A minibinder for a LuxR family regulator from Dinghuibacter

The target, a LuxR family two-component transcriptional regulator or possibly one domain of it: MISIGMIEDSLMLRKNLEKMFDYDPDMDLYFSLPSVEQLISNTELHKNSPAVILLDIELPGISGLDGIPILRKIYPSADIVIITGNMDEDVIWSATVRGAKGYLLKPVAFAQLKEQLYQIREGSTLISPVAANILVRKLNGITEERRTDYEDILTKKEAEVVSYFLKGFTYKQIAMVMQISVSTVNDHQKKIYKKLNVNSKYELLARFLPN

The starting binder, 94 residues long: DFPKILRELVKVLKRFEASYDKSKNTKLKGKIQALIIESVQVVDAILKANKSGNKKAKKKFLKRLKKILKRMKAYMKELEKEVAEEEEEEEEEE

Predicted complex (target, then binder):
């Protein structure tokens, strides 16, 4: 028996899901409401917690995103599962950061929803492969923004020399800022040229300047 | 080092995406997916700690991210072993 709360503004979808939950002996629909506001005002519903809360993101008034922290405060033990047609990557990321435990993209067949609800009872998560792929893509984007053109090729000292050089510093200025000898800067330069397969200052600049 | 740990994490998760449909082990897949959710939350906390200059919080969350990566690698290794065993059994039955 899985206790479920639902917040969805579509009357037709709510009534369809209410009927399907009522037919299933393993499902107990604790509440079915059109808004977060109605849950807030109905304090009798706060006395017991559902195991899972199905929450639509696109709600009138308090949005589903803003609803997540509110629901977590009222029901700290409930798993919040987002059901929405919104495939926006920033929305999926924000819902996850705010504490959502699952993300199901509409249209969702009842058999699929039922399978995901059983996984919660077994202590698993409710995340669709599509939502998982979006989260992985966002994580990968963070790695790419922090990476420089020469990070994988050059040592840290060599990359530092290149960064000052691209800013227009002379070898003497680089040596002074890095507190090393000009001879050491030259040694780094030789290694940089070899690693980047360039033969001159001009070729080095051409490699890293925008087209 | 956060960039290195994150790159390794993404590598493991791309292997998971490639293996997802091949695996019949829904419980193990669910455990990996739970770690994806935790990874997102911890990475966001690290980015916020960097922005606010909170070095103590950053160090704490980096330790947590390393633990997540270690567990994810272990689960992923188990998942790939099971997929390979299932493919070998199918070839022998033919």
């Amino acid at each position: 028996m899985i206790s479920i709360g639902m917040i969805e503004d579509s009357l037709m979808l709510r009534k369809n899901l209410e009927k399907m939950f009522d037919y299933d002996p393993d499902m107990d629909l604790y509440f079915s409401l059109p808004s977060v506001e109605q849950l807030i005002s109905n304090t009798e519903l706060h006395k017991n917690s559902p195991a899972v809360i199905l929450l639509d993101i696109e709600l009138p008034g308090i949005s589903g995103l803003d609803g997540i922290p509110i629901l977590r405060k009222i029901y700290p033990s409930a798993d919040i599962v987002i059901i929405t047609g919104n495939m926006d990557e920033d929305v999926i990321w924000s819902a996850t950061v705010r504490g959502a435990k699952g993300y199901l993209l509409k249209p969702v067949a009842f058999a699929q929803l039922k399978e995901q609800l059983y996984q919660i009872r077994e202590g698993s998560t409710l995340i669709s492969p599509v939502a998982a792929n979006i989260l992985v893509r966002k994580l990968n984007g963070i790695t790419e923004e922090r990476r420089t053109d020469y990070e994988d090729i050059l040592t840290k000292k060599e990359a530092e020399v290149v960064s000052y050089f691209l800013k227009g510093f002379t070898y003497k200025q680089i040596a002074m800022v890095m507190q090393i000898s000009v001879s050491t800067v030259n040694d780094h330069q030789k290694k940089i040229y070899k690693k980047l397969n360039v033969n001159s200052k001009y070729e080095l600049l051409a490699r890293f300047l925008p087209n | 080092d956060f960039p290195k740990i994150l790159r390794e994490l993404v590598k493991v998760l791309k292997r998971f995406e490639a293996s997802y449909d091949k695996s019949k082990n829904t419980k193990l897949k669910g455990k990996i997916q739970a770690l994806i959710i935790e990874s997102v939350q911890v990475v966001d906390a690290i980015l916020k700690a960097n922005k606010s200059g909170n070095k103590k919080a950053k160090k704490k969350f980096l330790k947590r991210l390393k633990k997540i990566l270690k567990r994810m690698k272990a689960y992923m290794k188990e998942l790939e072993k099971e997929v390979a065993e299932e493919e070998e059994e199918e070839e022998e039955e033919e």

The site is a largely nonpolar surface. The binder's first helix follows the target from Pro129 past Val136 and Leu139 to Thr143, while its second covers target Trp93, Thr96, Val97, Ile127 and Leu135. All structures and binding changes described here are computed rather than measured. Each mutant is made from, and compared with, the working design, meaning the best so far.

1. Val10Met alters a first-helix valine that rests against target Leu139 and Asn140. Binding after the mutation is predicted to be reduced, and valine stays. Methionine trades Leu139 for target Val136, the binder shifts, and its Arg7 and Glu17 lose contacts. The longer side chain probably cannot fit without reseating the helix.

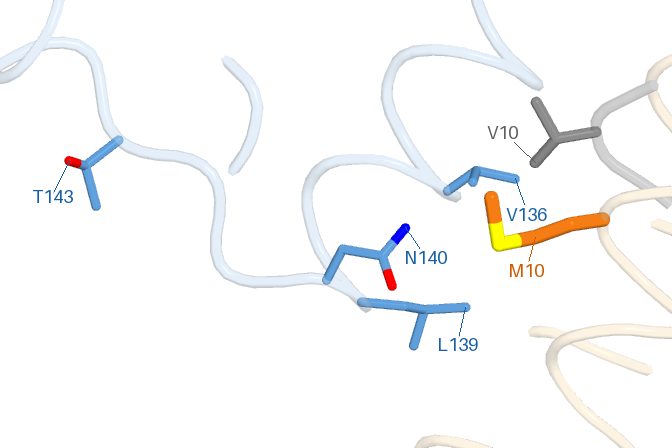
Val10Met, with the old side chain in gray, the new one in orange, and target Val136, Leu139, Asn140 and Thr143 in blue. These views use one predicted model apiece and draw its polar contacts as dashes; some don't hold up in repeat predictions, and the text doesn't count them.

2. Leu6Met, a turn earlier, replaces a leucine lying against target Ile142 and Thr143. Predicted affinity falls relative to the working design, so the mutant is set aside. Methionine holds only Ile142, and binder Arg7, Val10 and Glu17 also lose contacts. A flexible chain may steady this helix less well than leucine while offering nothing in exchange.

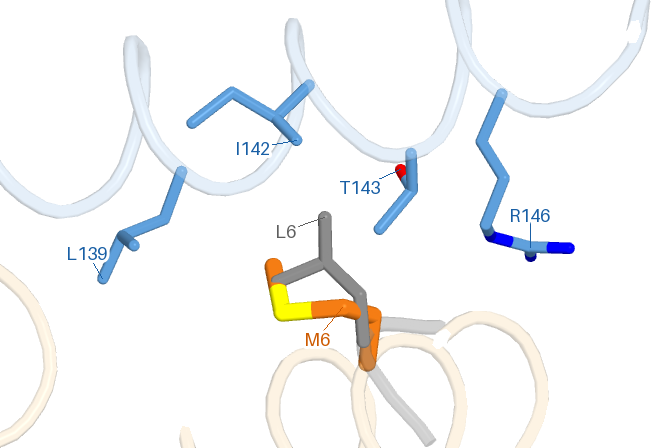
Leu6Met beside target Leu139, Ile142, Thr143 and Arg146.

3. Asp44Met changes a second-helix aspartate that touches target Val97. In a word, the prediction is better, and this mutant becomes the working design. Methionine keeps Val97 and reaches target Trp93. Further off, hydrogen bonds form between binder Glu17 and target Asn133, and between the backbone of binder Gly30 and Lys31 and target Ser124. The likely gain comes from covering a hydrophobic patch with a nonpolar chain in place of a carboxylate, which is costly to withdraw from water.

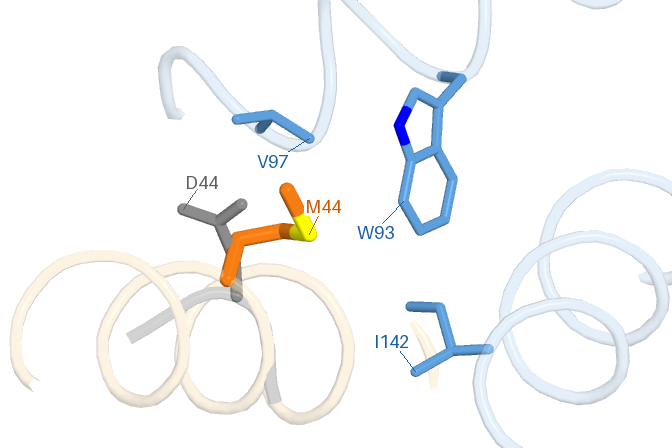
Asp44Met beside target Trp93, Val97 and Ile142.

4. Leu6Trp puts an aromatic side chain where leucine meets target Ile142 and Thr143. Modelled binding is greatly reduced, and leucine is retained. Tryptophan touches target Leu139, Ile142 and Leu209, but the binder moves: its Val10 leaves target Leu139 and Asn140, and its Arg7 leaves target Thr143. The bulky ring seems to make its own contacts at its neighbours' expense.

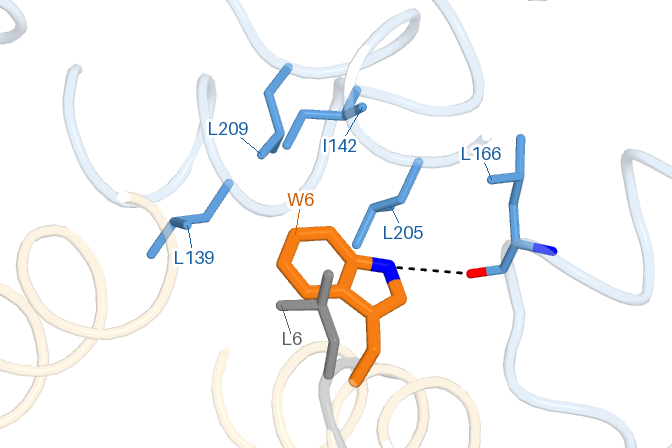
Leu6Trp with target Leu139, Ile142, Leu166, Leu205 and Leu209, the old binder superimposed on the new pose.

5. Asn50Glu adds a charge at a second-helix position that has no lasting contact with the target. Expected affinity stays level, and the mutation is not kept. Glutamate forms a salt bridge with target Arg146, which binder Phe2 now touches too. An ion pair at the rim of an interface may do little more than repay the hydration that its partners give up.

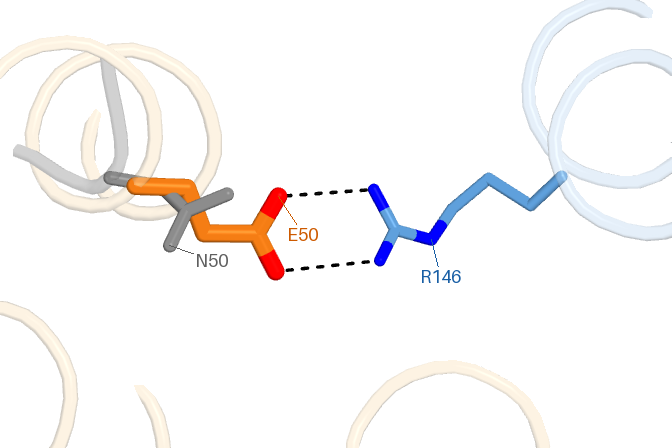
Asn50Glu beside target Arg146.

6. Ile36Leu moves the branch point of a second-helix side chain that contacts target Leu135. The computed verdict is better, and Leu36 joins Met44 in the working design. Leucine keeps Leu135 and adds target Ala132 and Val136, although packing is lost between binder Ile37 and target Tyr103 and between binder Gln41 and target Thr96. Without a branch next to the backbone, the side chain plausibly reaches further along the target helix and sits more comfortably in its own.

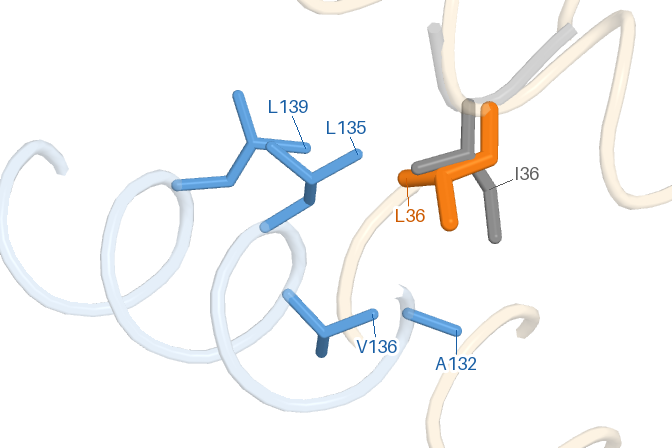
Ile36Leu among target Ala132, Leu135, Val136 and Leu139.

7. Val43Leu lengthens a second-helix residue seated on target Leu139. Binding is predicted to be sharply reduced, so valine remains. Leucine meets target Ile142 instead, while binder Leu47 loses that same partner and binder Val40 loses target Leu135. The space over Leu139 appears suited to a short side chain, so that even an extra carbon disturbs the surrounding packing.

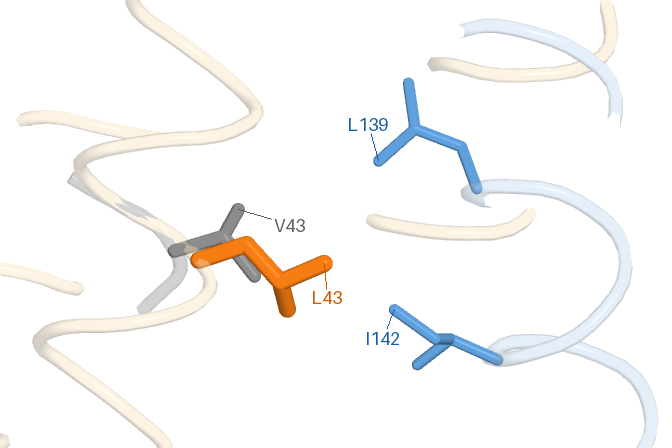
Val43Leu beside target Leu139 and Ile142.

8. Glu17Val replaces a first-helix glutamate that hydrogen-bonds to target Asn133 and leans on target Val136. Computed affinity holds level, and the working design stands. Valine preserves the Val136 contact without the hydrogen bond, and binder Lys14 now touches target Asn140. Either the bond is worth little in competition with water, or the new contact may offset its loss.

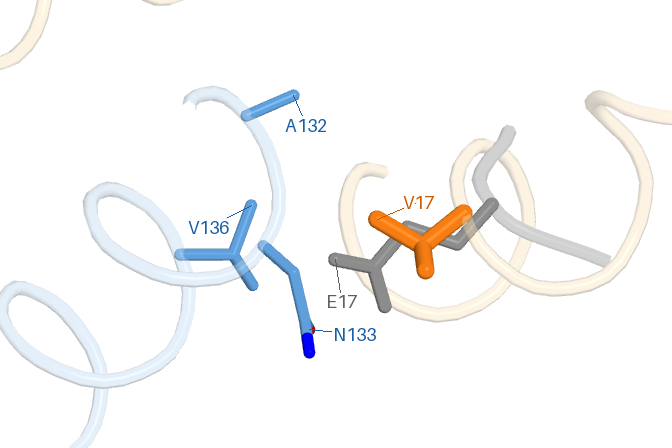
Glu17Val beside target Ala132, Asn133 and Val136.

9. Leu36Met exchanges the leucine spanning target Ala132, Leu135 and Val136 for an unbranched residue. The predicted effect is neutral, and leucine is kept. Methionine holds Ala132 and Leu135 but not Val136, while binder Ile37 regains target Tyr103. Since leucine and methionine both reach Ala132 and isoleucine does not, that contact may matter more than the one with Val136.

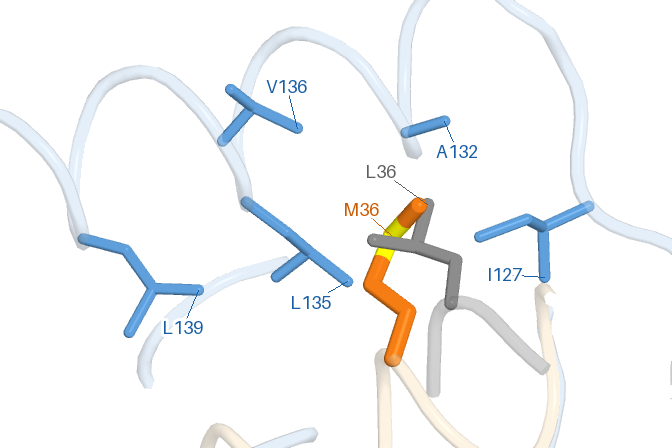
Leu36Met among target Ile127, Ala132, Leu135, Val136 and Leu139.

10. Thr26Lys, early in the second helix, changes a threonine that only grazes target Glu115 and Gln119. Modelled binding is essentially unchanged, and threonine stays. Lysine makes a salt bridge with Glu115, but the cost of ordering and partly dehydrating a long charged side chain probably cancels the attraction.

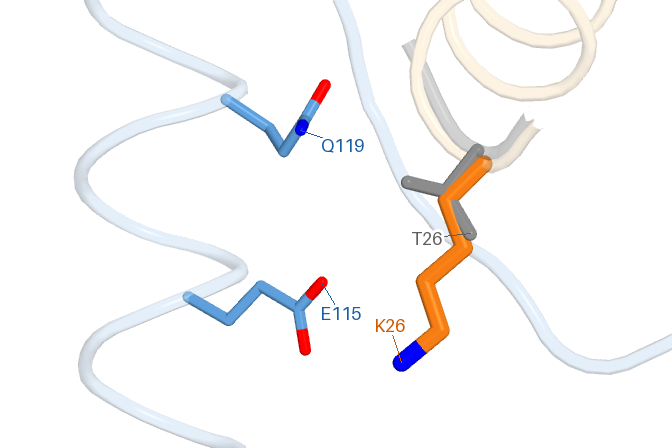
Thr26Lys beside target Glu115 and Gln119.

11. Leu6His brings a polar ring to the position where leucine contacts target Ile142 and Thr143. Predicted affinity stays about level, so the mutation is not adopted. Histidine hydrogen-bonds to the backbone of target Leu139 and Ile142 and touches target Asn140. Binder Leu9 takes up contact with Leu139 as binder Val10 loses it, and binder Val40 leaves target Leu135. The hydrogen bonds may compensate for lost packing, a return that neither methionine nor tryptophan provides.

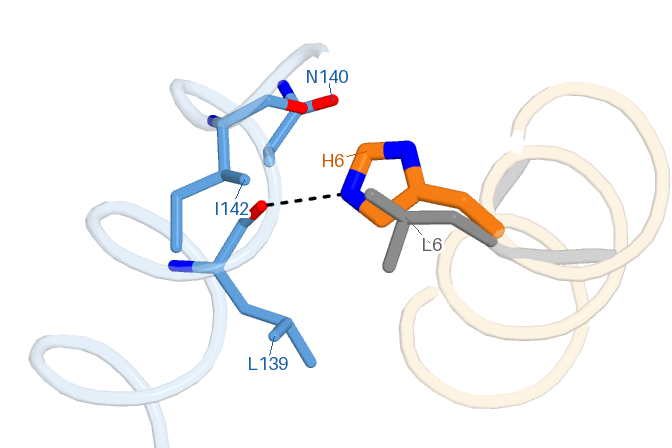
Leu6His with target Leu139, Asn140 and Ile142, the old binder superimposed on the new pose.

12. Glu89Leu removes a charge from the third helix, at a position with no persistent target contact. In a word, the prediction is neutral, and glutamate remains. Leucine likewise finds no partner, presumably because it lies too far from the site. Binder Ile37 picks up target Tyr103, a change with no evident link to the mutation.

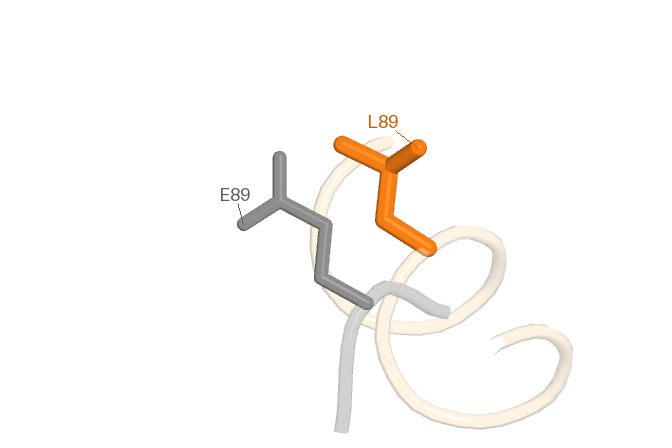
Glu89Leu, with no target residue near enough to show.

13. Leu9Gly removes a first-helix side chain that just brushes target Leu139. Binding is expected to be much the same, and the mutation is dropped. Glycine makes no stable contact and the rest of the interface holds, suggesting that this leucine contributes little to recognition.

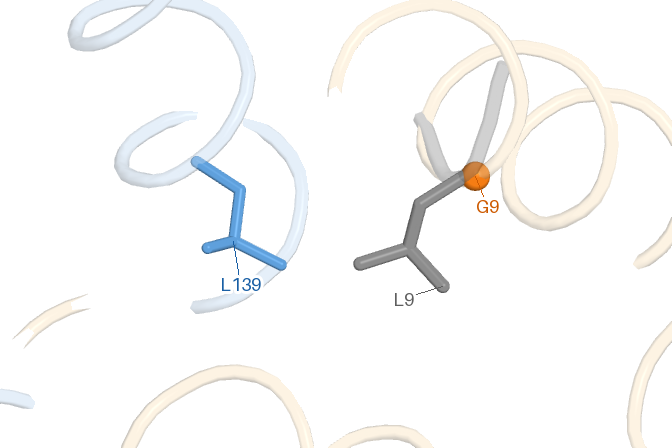
Leu9Gly beside target Leu139.

14. Leu47Met alters a second-helix leucine resting on target Ile142. Modelled affinity remains level, leaving the working design as it is. Methionine rests on the same residue, so this position apparently accepts either nonpolar shape, unlike binder position 6, where the same exchange costs contacts.

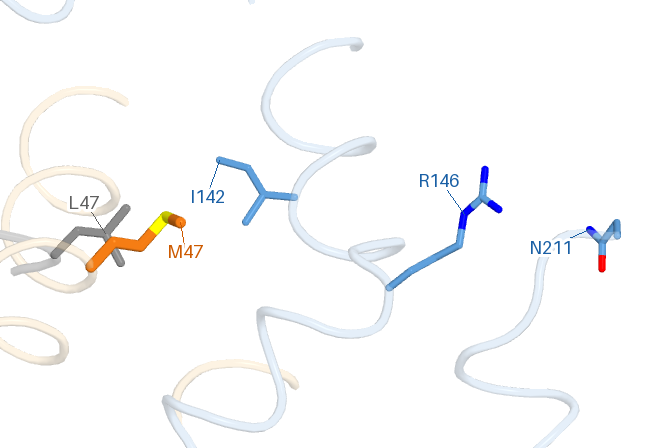
Leu47Met beside target Ile142, Arg146 and Asn211.

15. Tyr20Glu replaces a first-helix ring that lies against target Pro129. The computed result is neutral, and tyrosine is retained. Glutamate has no steady partner on the target. Although aromatic rings often pair well with proline, this peripheral pairing seems dispensable.

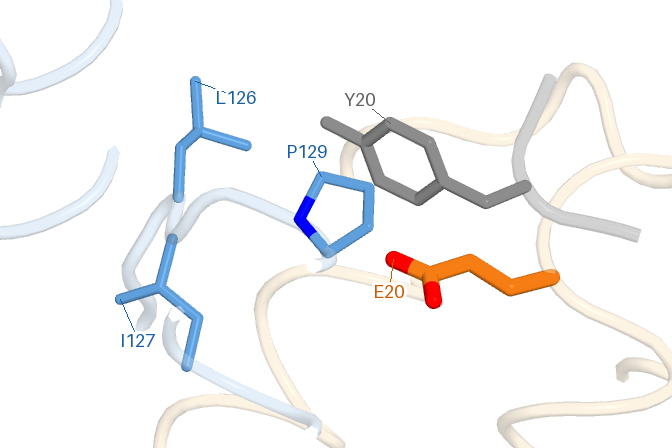
Tyr20Glu beside target Leu126, Ile127 and Pro129.

16. Leu9Met places a more flexible chain where leucine skims target Leu139. Predicted binding is about unchanged, and leucine stays. Methionine does not settle on the target, probably because the position is poorly placed to reach it.

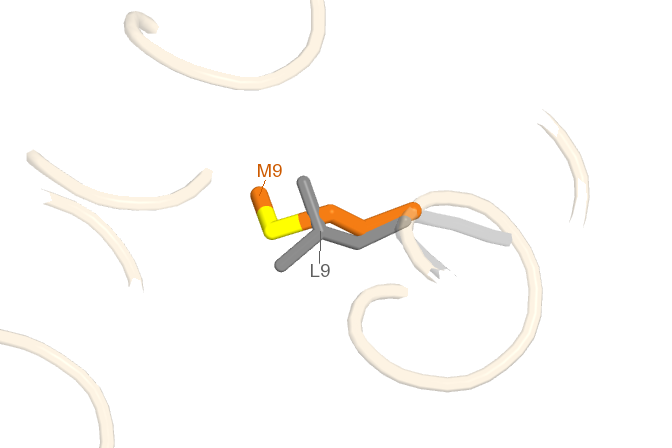
Leu9Met, with the old binder superimposed on the new pose and no target residue near enough to show.

17. Leu9Ile swaps the same leucine, in glancing contact with target Leu139, for its isomer. Computed affinity stays level, and the mutant is not carried forward. Isoleucine makes no lasting contact, though binder Lys31 gains a hydrogen bond to the backbone of target Glu122. With glycine, methionine and isoleucine all matching leucine, the target seems largely indifferent to this side chain.

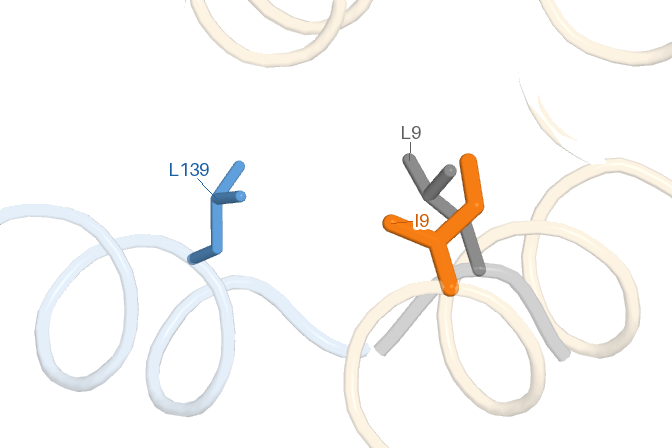
Leu9Ile beside target Leu139.

18. Ile37Val shortens a second-helix residue that touches target Lys101 and Ile127. The predicted effect is neutral, and isoleucine is kept. Valine retains Lys101 but gives up Ile127. The loss may be cheap because binder Gln33 also engages that target residue.

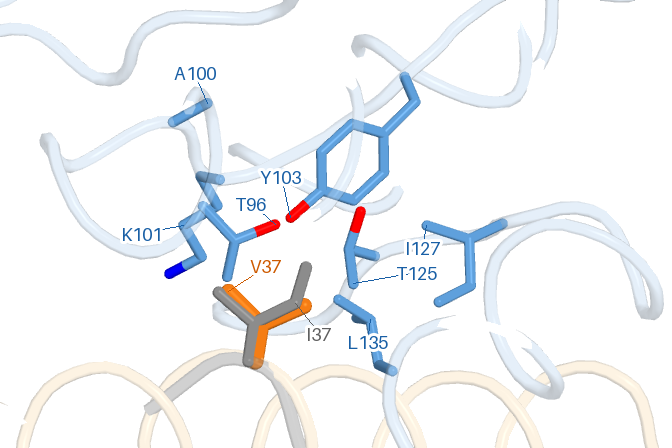
Ile37Val among target Thr96, Ala100, Lys101, Tyr103, Thr125, Ile127 and Leu135.

The best design overall carries Asp44Met and Ile36Leu. It is predicted to bind far better than the starting binder, and its interface is modelled with confidence.

Its sequence: DFPKILRELVKVLKRFEASYDKSKNTKLKGKIQALLIESVQVVMAILKANKSGNKKAKKKFLKRLKKILKRMKAYMKELEKEVAEEEEEEEEEE

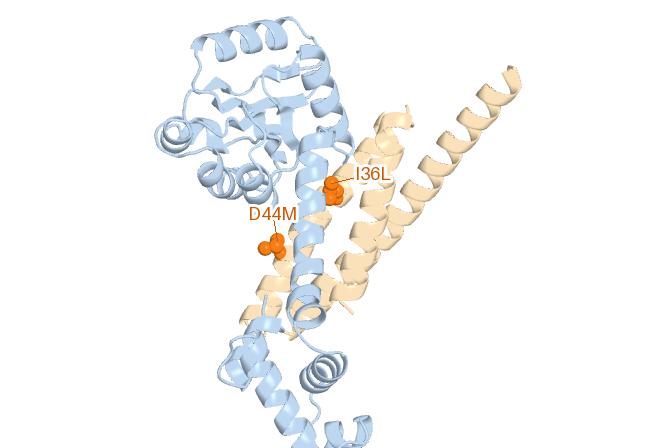
The final complex, with the target in pale blue, the binder in pale orange, and the Ile36Leu and Asp44Met side chains as orange spheres.

What this target wants, according to the predictions, is well-fitted nonpolar contact along the binder's second helix. They favor methionine over aspartate at position 44, against target Trp93 and Val97, and leucine or methionine at position 36, against target Ala132 and Leu135. They also favor compact valines at binder positions 10 and 43, both meeting target Leu139. Position 6 is served by leucine packing against target Ile142 and Thr143, or equally by histidine bonding to the nearby backbone. Binder Val40 sits in the middle of the nonpolar patch, and binder Gln33 and Gln41 hydrogen-bond to the target backbone, but no mutant tests their importance.

The models argue against longer side chains at binder positions 10 and 43, especially leucine at 43, and against methionine or, above all, tryptophan at 6. New salt bridges at the rim bring no predicted gain, and binder positions 9, 17, 20, 37, 47 and 89 tolerate the substitutions tried without benefiting from them.